A minibinder for a Vibrio tetratricopeptide repeat protein

The starting design is a three-helix minibinder of 72 residues, set against a largely helical surface of a tetratricopeptide repeat protein from Vibrio. All structures here are modeled, so every effect on binding is a prediction, not a measurement.

Target: YMEKEYSKAAHFTQAALSIKPSDERAINNLGLIALAKDQPRQALSIFSRHRTEPEALNNVGYFLILQGKPDEAIPYLQQAIDKNPAYYELANKNLERALAIVRERQDTSKVFLQ

Starting design: SERLVREISELADELLARLDAGDSPENRRIIDRLIDEINEKLQAFIEEYIAEHGSSPGSSEEAFAVLLAALQ

Folding the sequences together gives this model.
């Protein structure tokens, strides 16, 4: 499921940027490698090579959610929303997902400790 | 392969350092070279994974997820 979500994100980003498939996939893979090494600022820089700043911020947030780090994703998604000139539906959906996961973890943690 | 994971990790560390080094034509050229090397080794890792575990829809994505977990 995690690898499946990465593949979906790669295809979506490729369509949005209208670049060569190999360059797009390579950039997505490198961004994900940077996130795996806990370097989200540099992942943002990598994603920005072929995307607008709001799109790159959304990508970082989205992939942080997939890595199980929804709390770290929230500020990136908020910035994506703030910096996009219009309503950014995808970033808002991702933010709602991240907040829901954080809330669920808090509820599960309370039950586990009880 | 542990060797390919280690090589990818080392190249990624170099790339990440170069992204902090500023925006010069020479630095961009080095970054582009590092990107190509990482992608070549990533492809080799995926091919080794598929050879070991069998080919199916999503095998490449599975291999990549295993790599990402190993890099953490």
């Amino acid at each position: 499921y995690m690898e499946k979500e990465y593949s979906k994100a790669a295809h979506f980003t490729q369509a949005a940027l209208s670049i060569k498939p190999s360059d797009e996939r390579a950039i997505n893979n490198l961004g994900l490698i940077a996130l795996a090494k806990d370097q989200p600022r540099q992942a943002l820089s990598i994603f920005s090579r072929h995307r607008t700043e709001p799109e790159a911020l959304n990508n970082v947030g989205y992939f942080l959610i997939l890595q199980g780090k929804p709390d770290e994703a929230i500020p990136y998604l908020q910035q994506a929303i703030d910096k996009n000139p219009a309503y950014y539906e995808l970033a808002n959906k991702n933010l709602e997902r991240a907040l829901a996961i954080v809330r669920e973890r808090q509820d599960t943690s309370k039950v586990f400790l009880q | 392969s542990e060797r390919l994971v280690r090589e990818i990790s080392e190249l990624a560390d170099e790339l990440l350092a170069r992204l902090d080094a500023g925006d010069s034509p020479e630095n961009r050229r080095i970054i582009d070279r590092l990107i190509d090397e990482i992608n070549e080794k990533l492809q080799a890792f995926i091919e080794e994974y598929i050879a070991e575990h069998g080919s199916s829809p999503g095998s490449s994505e599975e291999a990549f997820a295993v790599l990402l977990a190993a890099l953490q």

Binder helix 1 runs past target K37, Q39, Q42 and I46, mixing polar and nonpolar contacts. Helix 2 covers target N29 and L30 and forms a salt bridge to target R49. Helix 3 rests mainly on the target's hydrophobic L32, I33 and A36. Each trial is compared with the parent sequence, the best design so far, and substitutions always refer to the binder.

Trial 1. A65->I enlarges a helix 3 alanine that has no stable contact with the target. The substitution is predicted to be very harmful. The binder can no longer be placed with confidence, a result the alanine's contacts do not explain.

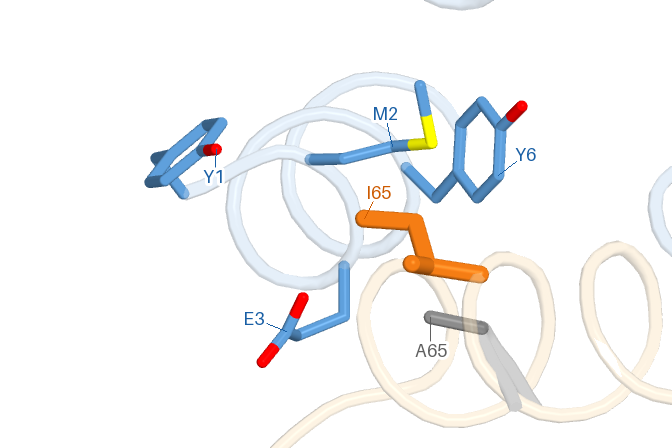
A65->I overlaid on the parent's pose, with the old side chain gray, the new one orange, and target Y1, M2, E3 and Y6 blue. Each close-up shows one of several predicted models, with close polar atoms joined by dashes; the description keeps to bonds found in a majority of the models.

Trial 2. L15->H/D20->E/L71->A alters a leucine that grazes target L30 and I46, an aspartate hydrogen-bonded to target Q42, and a leucine lying against target I33. Together they are predicted to be severely harmful, and no reliable pose emerges. Lost hydrophobic surface is a plausible cause, though the three effects cannot be separated.

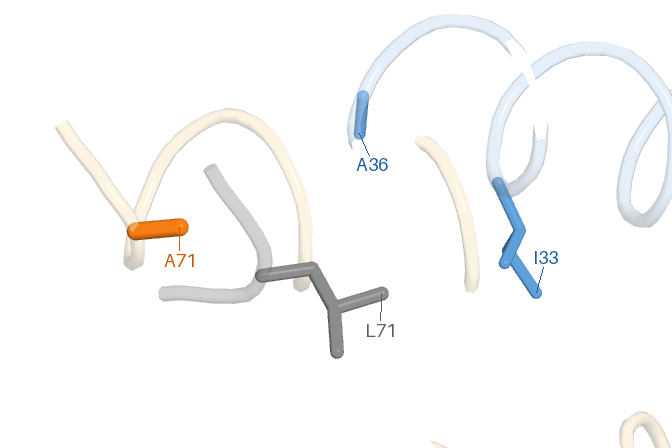
L71->A overlaid on the parent's pose, with target I33 and A36.

Trial 3. L19->F puts an aromatic ring on helix 1, where leucine meets target I46. The predicted effect is strongly harmful. The ring keeps that contact and also reaches target Q42, so touching more of the target is no guarantee of improvement. Its rigid bulk may fit less comfortably than leucine.

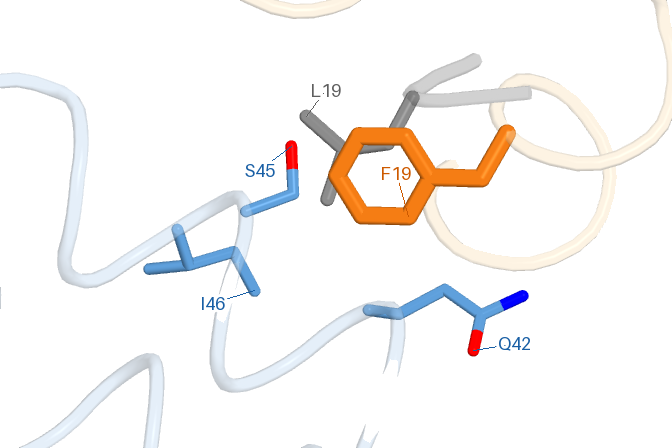
L19->F with target Q42, S45 and I46.

Trial 4. N39->Q lengthens a helix 2 amide that only brushes target A26. This is predicted to be harmless but brings no gain, so the parent sequence stays. Glutamine sits more fully against that alanine, apparently too small an addition to matter.

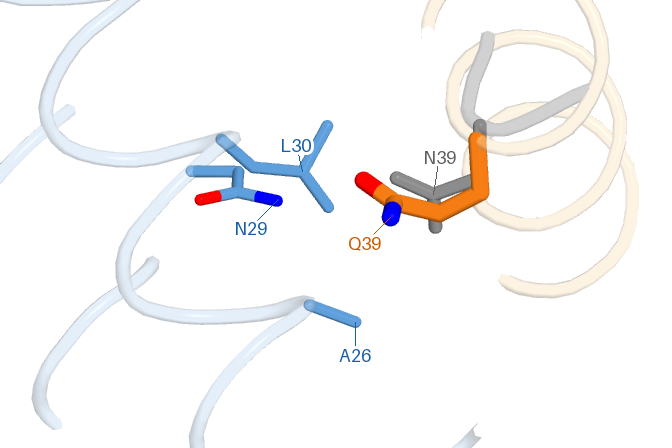
N39->Q in the variant's pose, with target A26, N29 and L30.

Trial 5. I35->M/S60->Q/E61->Q changes a helix 2 isoleucine touching target L30, a helix 3 serine with no regular partner, and a glutamate lying against target E3. The set is predicted to be helpful and becomes the parent sequence. Binder M35 now spans target L30, I46 and R49, while neither glutamine holds a stable contact. Flexible methionine may fill this patch better, and removing an acid beside target E3 may ease repulsion, but neither effect is isolated.

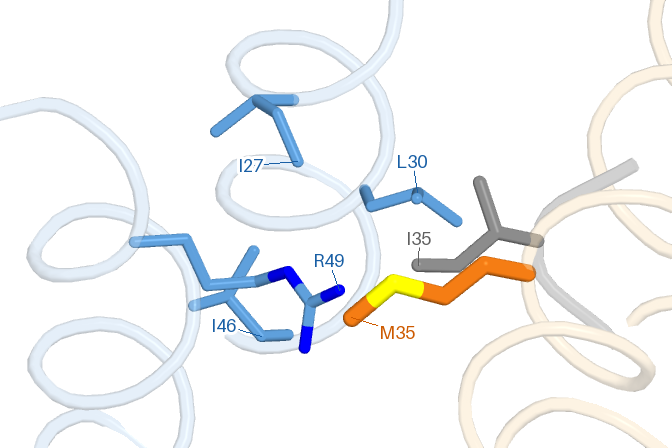
I35->M with target I27, L30, I46 and R49.

Trial 6. A65->I is made in the new parent sequence, where the alanine still lacks a lasting target contact. Here it is predicted to be harmless, with no benefit, and is not kept. The isoleucine finds no partner either. The contrast with trial 1 suggests that tolerance of a substitution depends on the surrounding sequence.

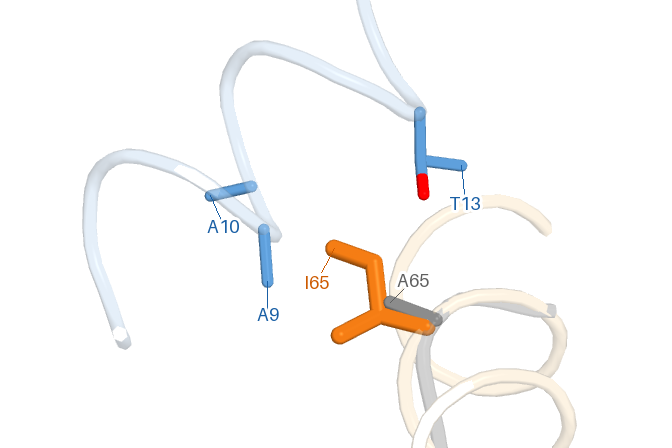
A65->I in the variant's pose, with target A9, A10 and T13.

Trial 7. L16->Q/I31->T/M35->F replaces a leucine touching target A34, K37, Q39 and Q42, an isoleucine skimming target R49, and the methionine across target L30, I46 and R49. The combination is predicted to be very harmful. Binder Q16 retains only target Q39 and Q42, binder T31 stays marginal, and binder F35 adds target I27. Binder I8 also meets target I33, and binder D13 hydrogen-bonds to target Q39. The contacts offer no clear explanation, although the ring could crowd its site or threonine could weaken helix 2.

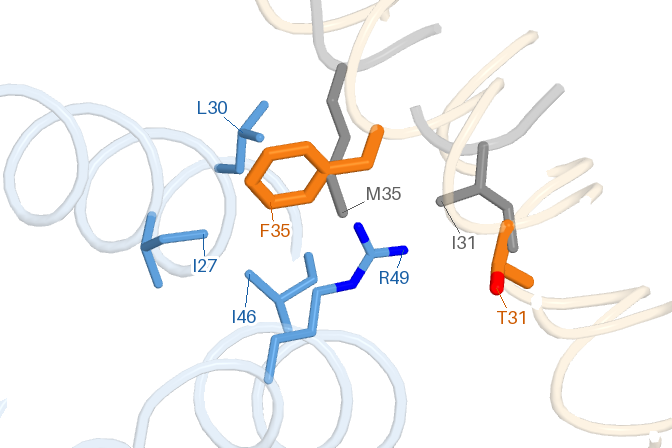
M35->F and I31->T with target I27, L30, I46 and R49.

Trial 8. L16->A trims the helix 1 leucine that contacts target A34, K37, Q39 and Q42. Predicted to be helpful, it is carried into the parent sequence. Alanine touches only target Q42, but binder I8 gains target I33 and binder D13 gains a hydrogen bond to target Q39. A small side chain may let helix 1 settle better. Both new contacts also appear in trial 7, so they do not by themselves ensure a gain.

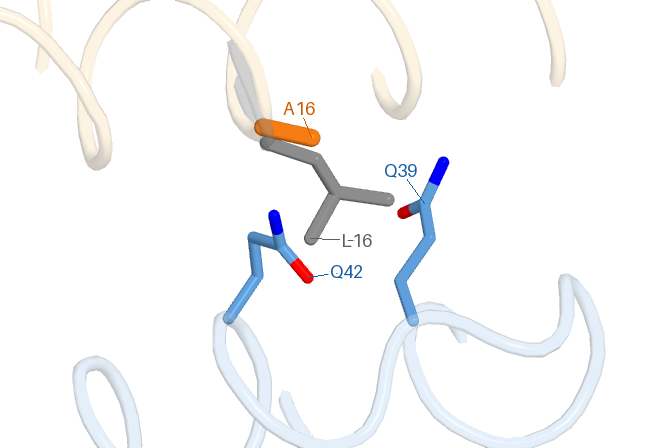
L16->A in the variant's pose, with target Q39 and Q42.

Trial 9. N39->D puts a negative charge on helix 2, where asparagine now rests against target L30. The change is predicted to be highly harmful. Aspartate forms a salt bridge with target R25 and a hydrogen bond with target N29, but the binder sits differently. These polar links probably come at the expense of a better overall fit.

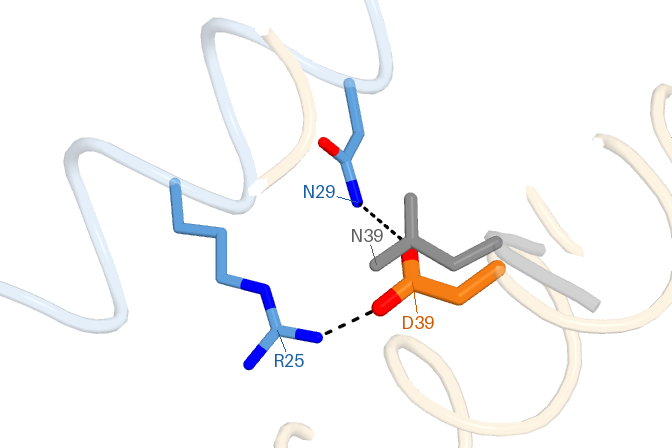
N39->D in the variant's pose, with target R25 and N29.

Trial 10. D13->E/A16->E/L42->R changes the aspartate bonded to target K37 and Q39, the alanine at target Q42, and a leucine at target N29. The predicted result is very harmful. In a different pose, binder E16 touches target L30 and pairs with target R49, while binder E13 and R42 have no stable partners. The new salt bridge seems a poor trade for the original contacts.

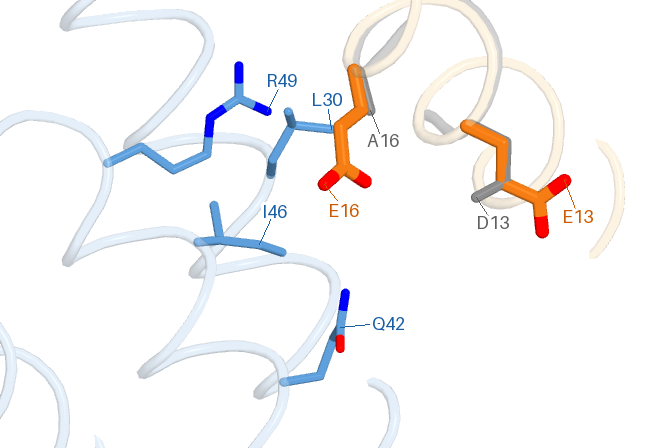
A16->E and D13->E in the variant's pose, with target L30, Q42, I46 and R49.

Trial 11. Q61->E restores the starting glutamate where the parent's glutamine now touches target T13. The reversal is predicted to be harmless, leaving things about level, and is not adopted. Glutamate loses the contact, which suggests that it matters little and that the gain in trial 5 may owe more to the other substitutions.

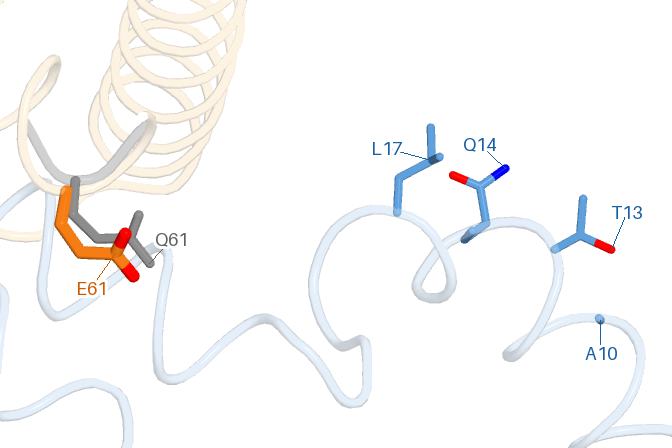
Q61->E with target A10, T13, Q14 and L17.

Trial 12. I8->T/E62->N/L71->F replaces two residues resting on target I33, binder I8 and L71, plus a glutamate with no regular partner. This is predicted to be severely harmful. The pose shifts: threonine only grazes target I33, and phenylalanine meets target A36 instead. Binder F64 also loses target I33, and binder L68 leaves target L32 and I33 for target Q67. Uncovering this hydrophobic patch is the likely cost.

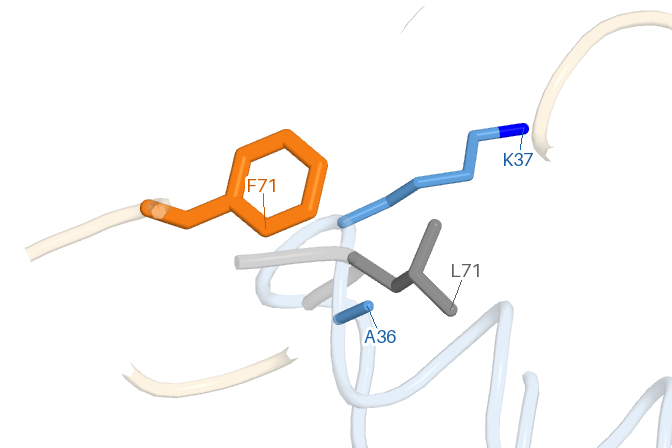
L71->F in the variant's pose, with target A36 and K37.

Trial 13. A16->T adds a hydroxyl and a methyl to the alanine beside target Q42. The prediction is strongly harmful. Threonine keeps that contact and hydrogen-bonds to target Q39, but the bond from binder D20 to target Q42 disappears. Branching so near the backbone may disturb the seating of helix 1, and threonine also favors helices less than alanine does.

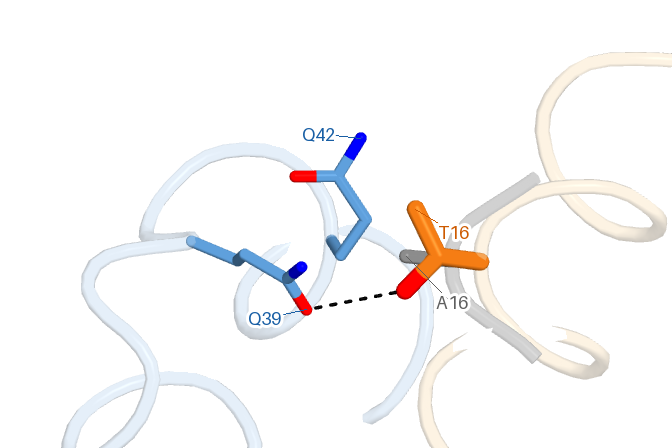
A16->T with target Q39 and Q42.

Trial 14. D13->S/I38->L/Q61->S alters the aspartate linked to target K37 and Q39, an isoleucine on target L30, and the glutamine at target T13. As a group they are predicted to be very harmful. The pose shifts, with binder S13 scarcely reaching the old partners and binder S61 holding none. Binder L38 keeps target L30, but binder M35 loses target I46. The missing salt bridge is a reasonable suspect, though it is not tested alone.

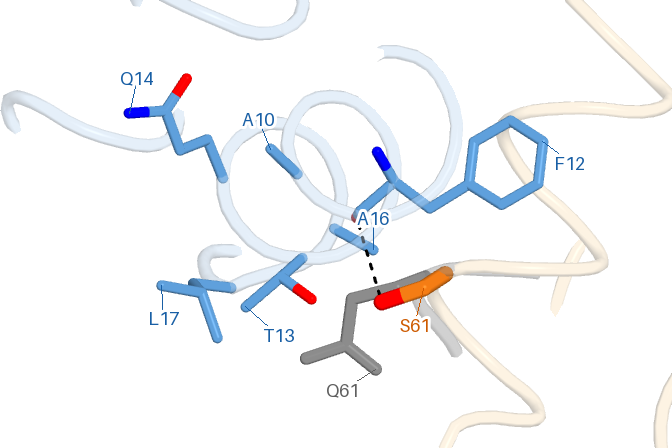
Q61->S with target A10, T13, Q14 and L17 among the residues shown.

Trial 15. F64->V shrinks a helix 3 residue spanning target L17, N29, L32 and I33. The substitution is predicted to be harmless, with no real change, and the parent sequence stands. Valine merely brushes target N29, so the ring seems to contribute less than its broad contact suggests.

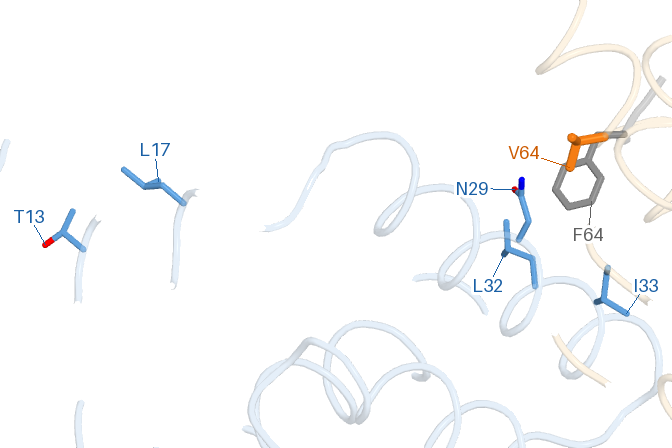
F64->V with target T13, L17, N29, L32 and I33.

Trial 16. Q61->Y swaps the glutamine at target T13 for a large aromatic residue. It is predicted to be highly harmful, and the binder's placement becomes uncertain. Since glutamate is tolerated here, the ring's bulk is a likelier cause than loss of the glutamine contact.

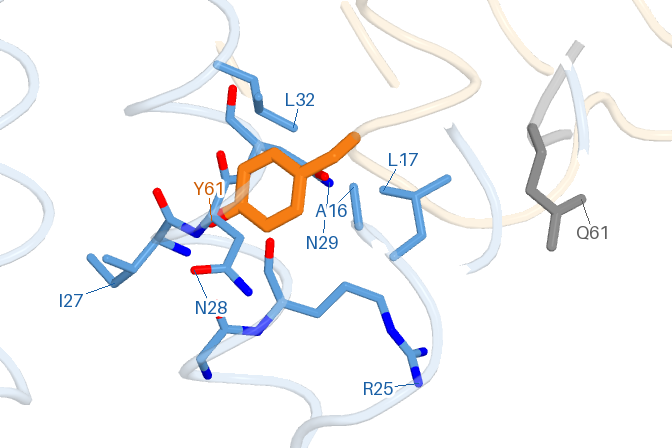
Q61->Y overlaid on the parent's pose, with target residues including L17, R25, N28 and N29.

Trial 17. F64->P/L71->I/Q72->M changes the ring over target L17, N29, L32 and I33, the leucine on target I33, and the terminal glutamine on target A36. The predicted effect is severely harmful, leaving no dependable pose. Trial 15 suggests the ring is dispensable, so proline distorting helix 3 is a plausible cause, although the other substitutions may contribute.

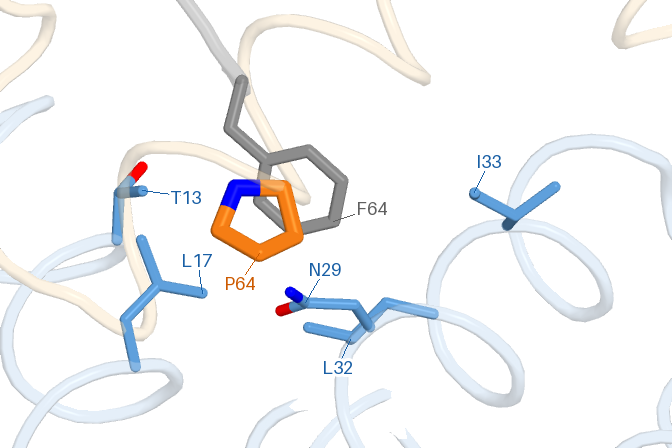
F64->P overlaid on the parent's pose, with target T13, L17, N29, L32 and I33.

Trial 18. S9->A removes a helix 1 hydroxyl that hydrogen-bonds to target K37. The loss is predicted to be harmless, but it offers no advantage and is not kept. Alanine makes only glancing contact with the lysine, which the salt bridge from binder D13 may hold well enough alone.

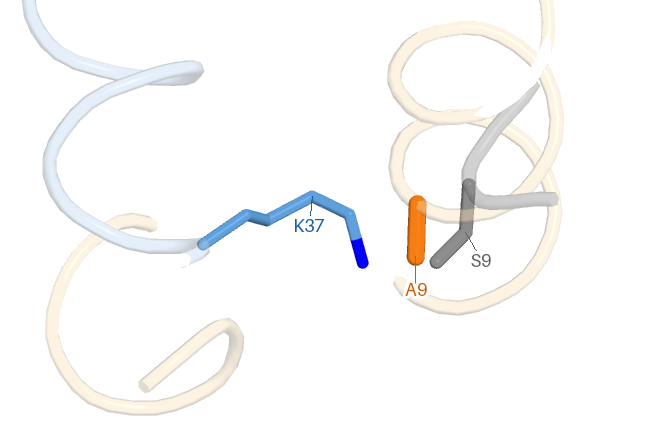
S9->A with target K37.

The best design comes from trial 8 and carries L16->A/I35->M/S60->Q/E61->Q. It is predicted to be far better than the start, and its interface is modeled with confidence.

Final design: SERLVREISELADELAARLDAGDSPENRRIIDRLMDEINEKLQAFIEEYIAEHGSSPGSQQEAFAVLLAALQ

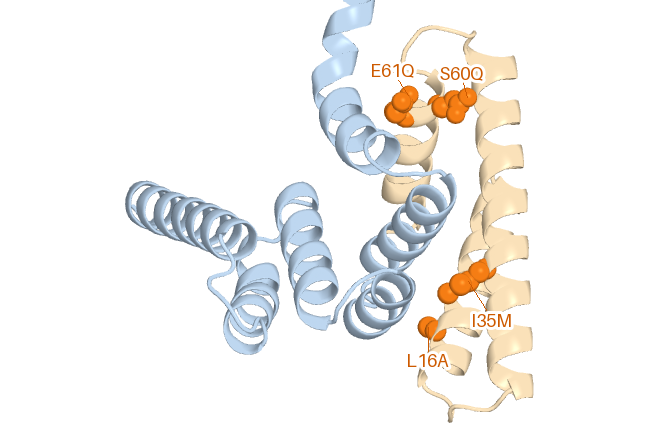
The final complex, with the target pale blue, the binder pale orange, and side chains that differ from the start as orange spheres.

The predictions favor a binder that covers two hydrophobic patches, chiefly with aliphatic side chains. Binder L19, M35 and I38 cover target L30 and I46, while binder I8, L68 and L71 gather around target I33. Polar links flank these patches: binder D13 with target K37 and Q39, binder D20 with target Q42, and binder D32 with target R49. Several of these roles rest on modeled contacts or grouped substitutions alone.

Single substitutions favor a small alanine at binder position 16 over leucine or threonine, leucine over phenylalanine at 19, and a neutral amide over aspartate at 39. The binder's hydroxyl at 9 and ring at 64 each appear dispensable, and position 61 accepts glutamine or glutamate but not tyrosine. More tentatively, the predictions argue against proline in helix 3, uncovering target I33, and adding charges that win a salt bridge while moving the whole binder.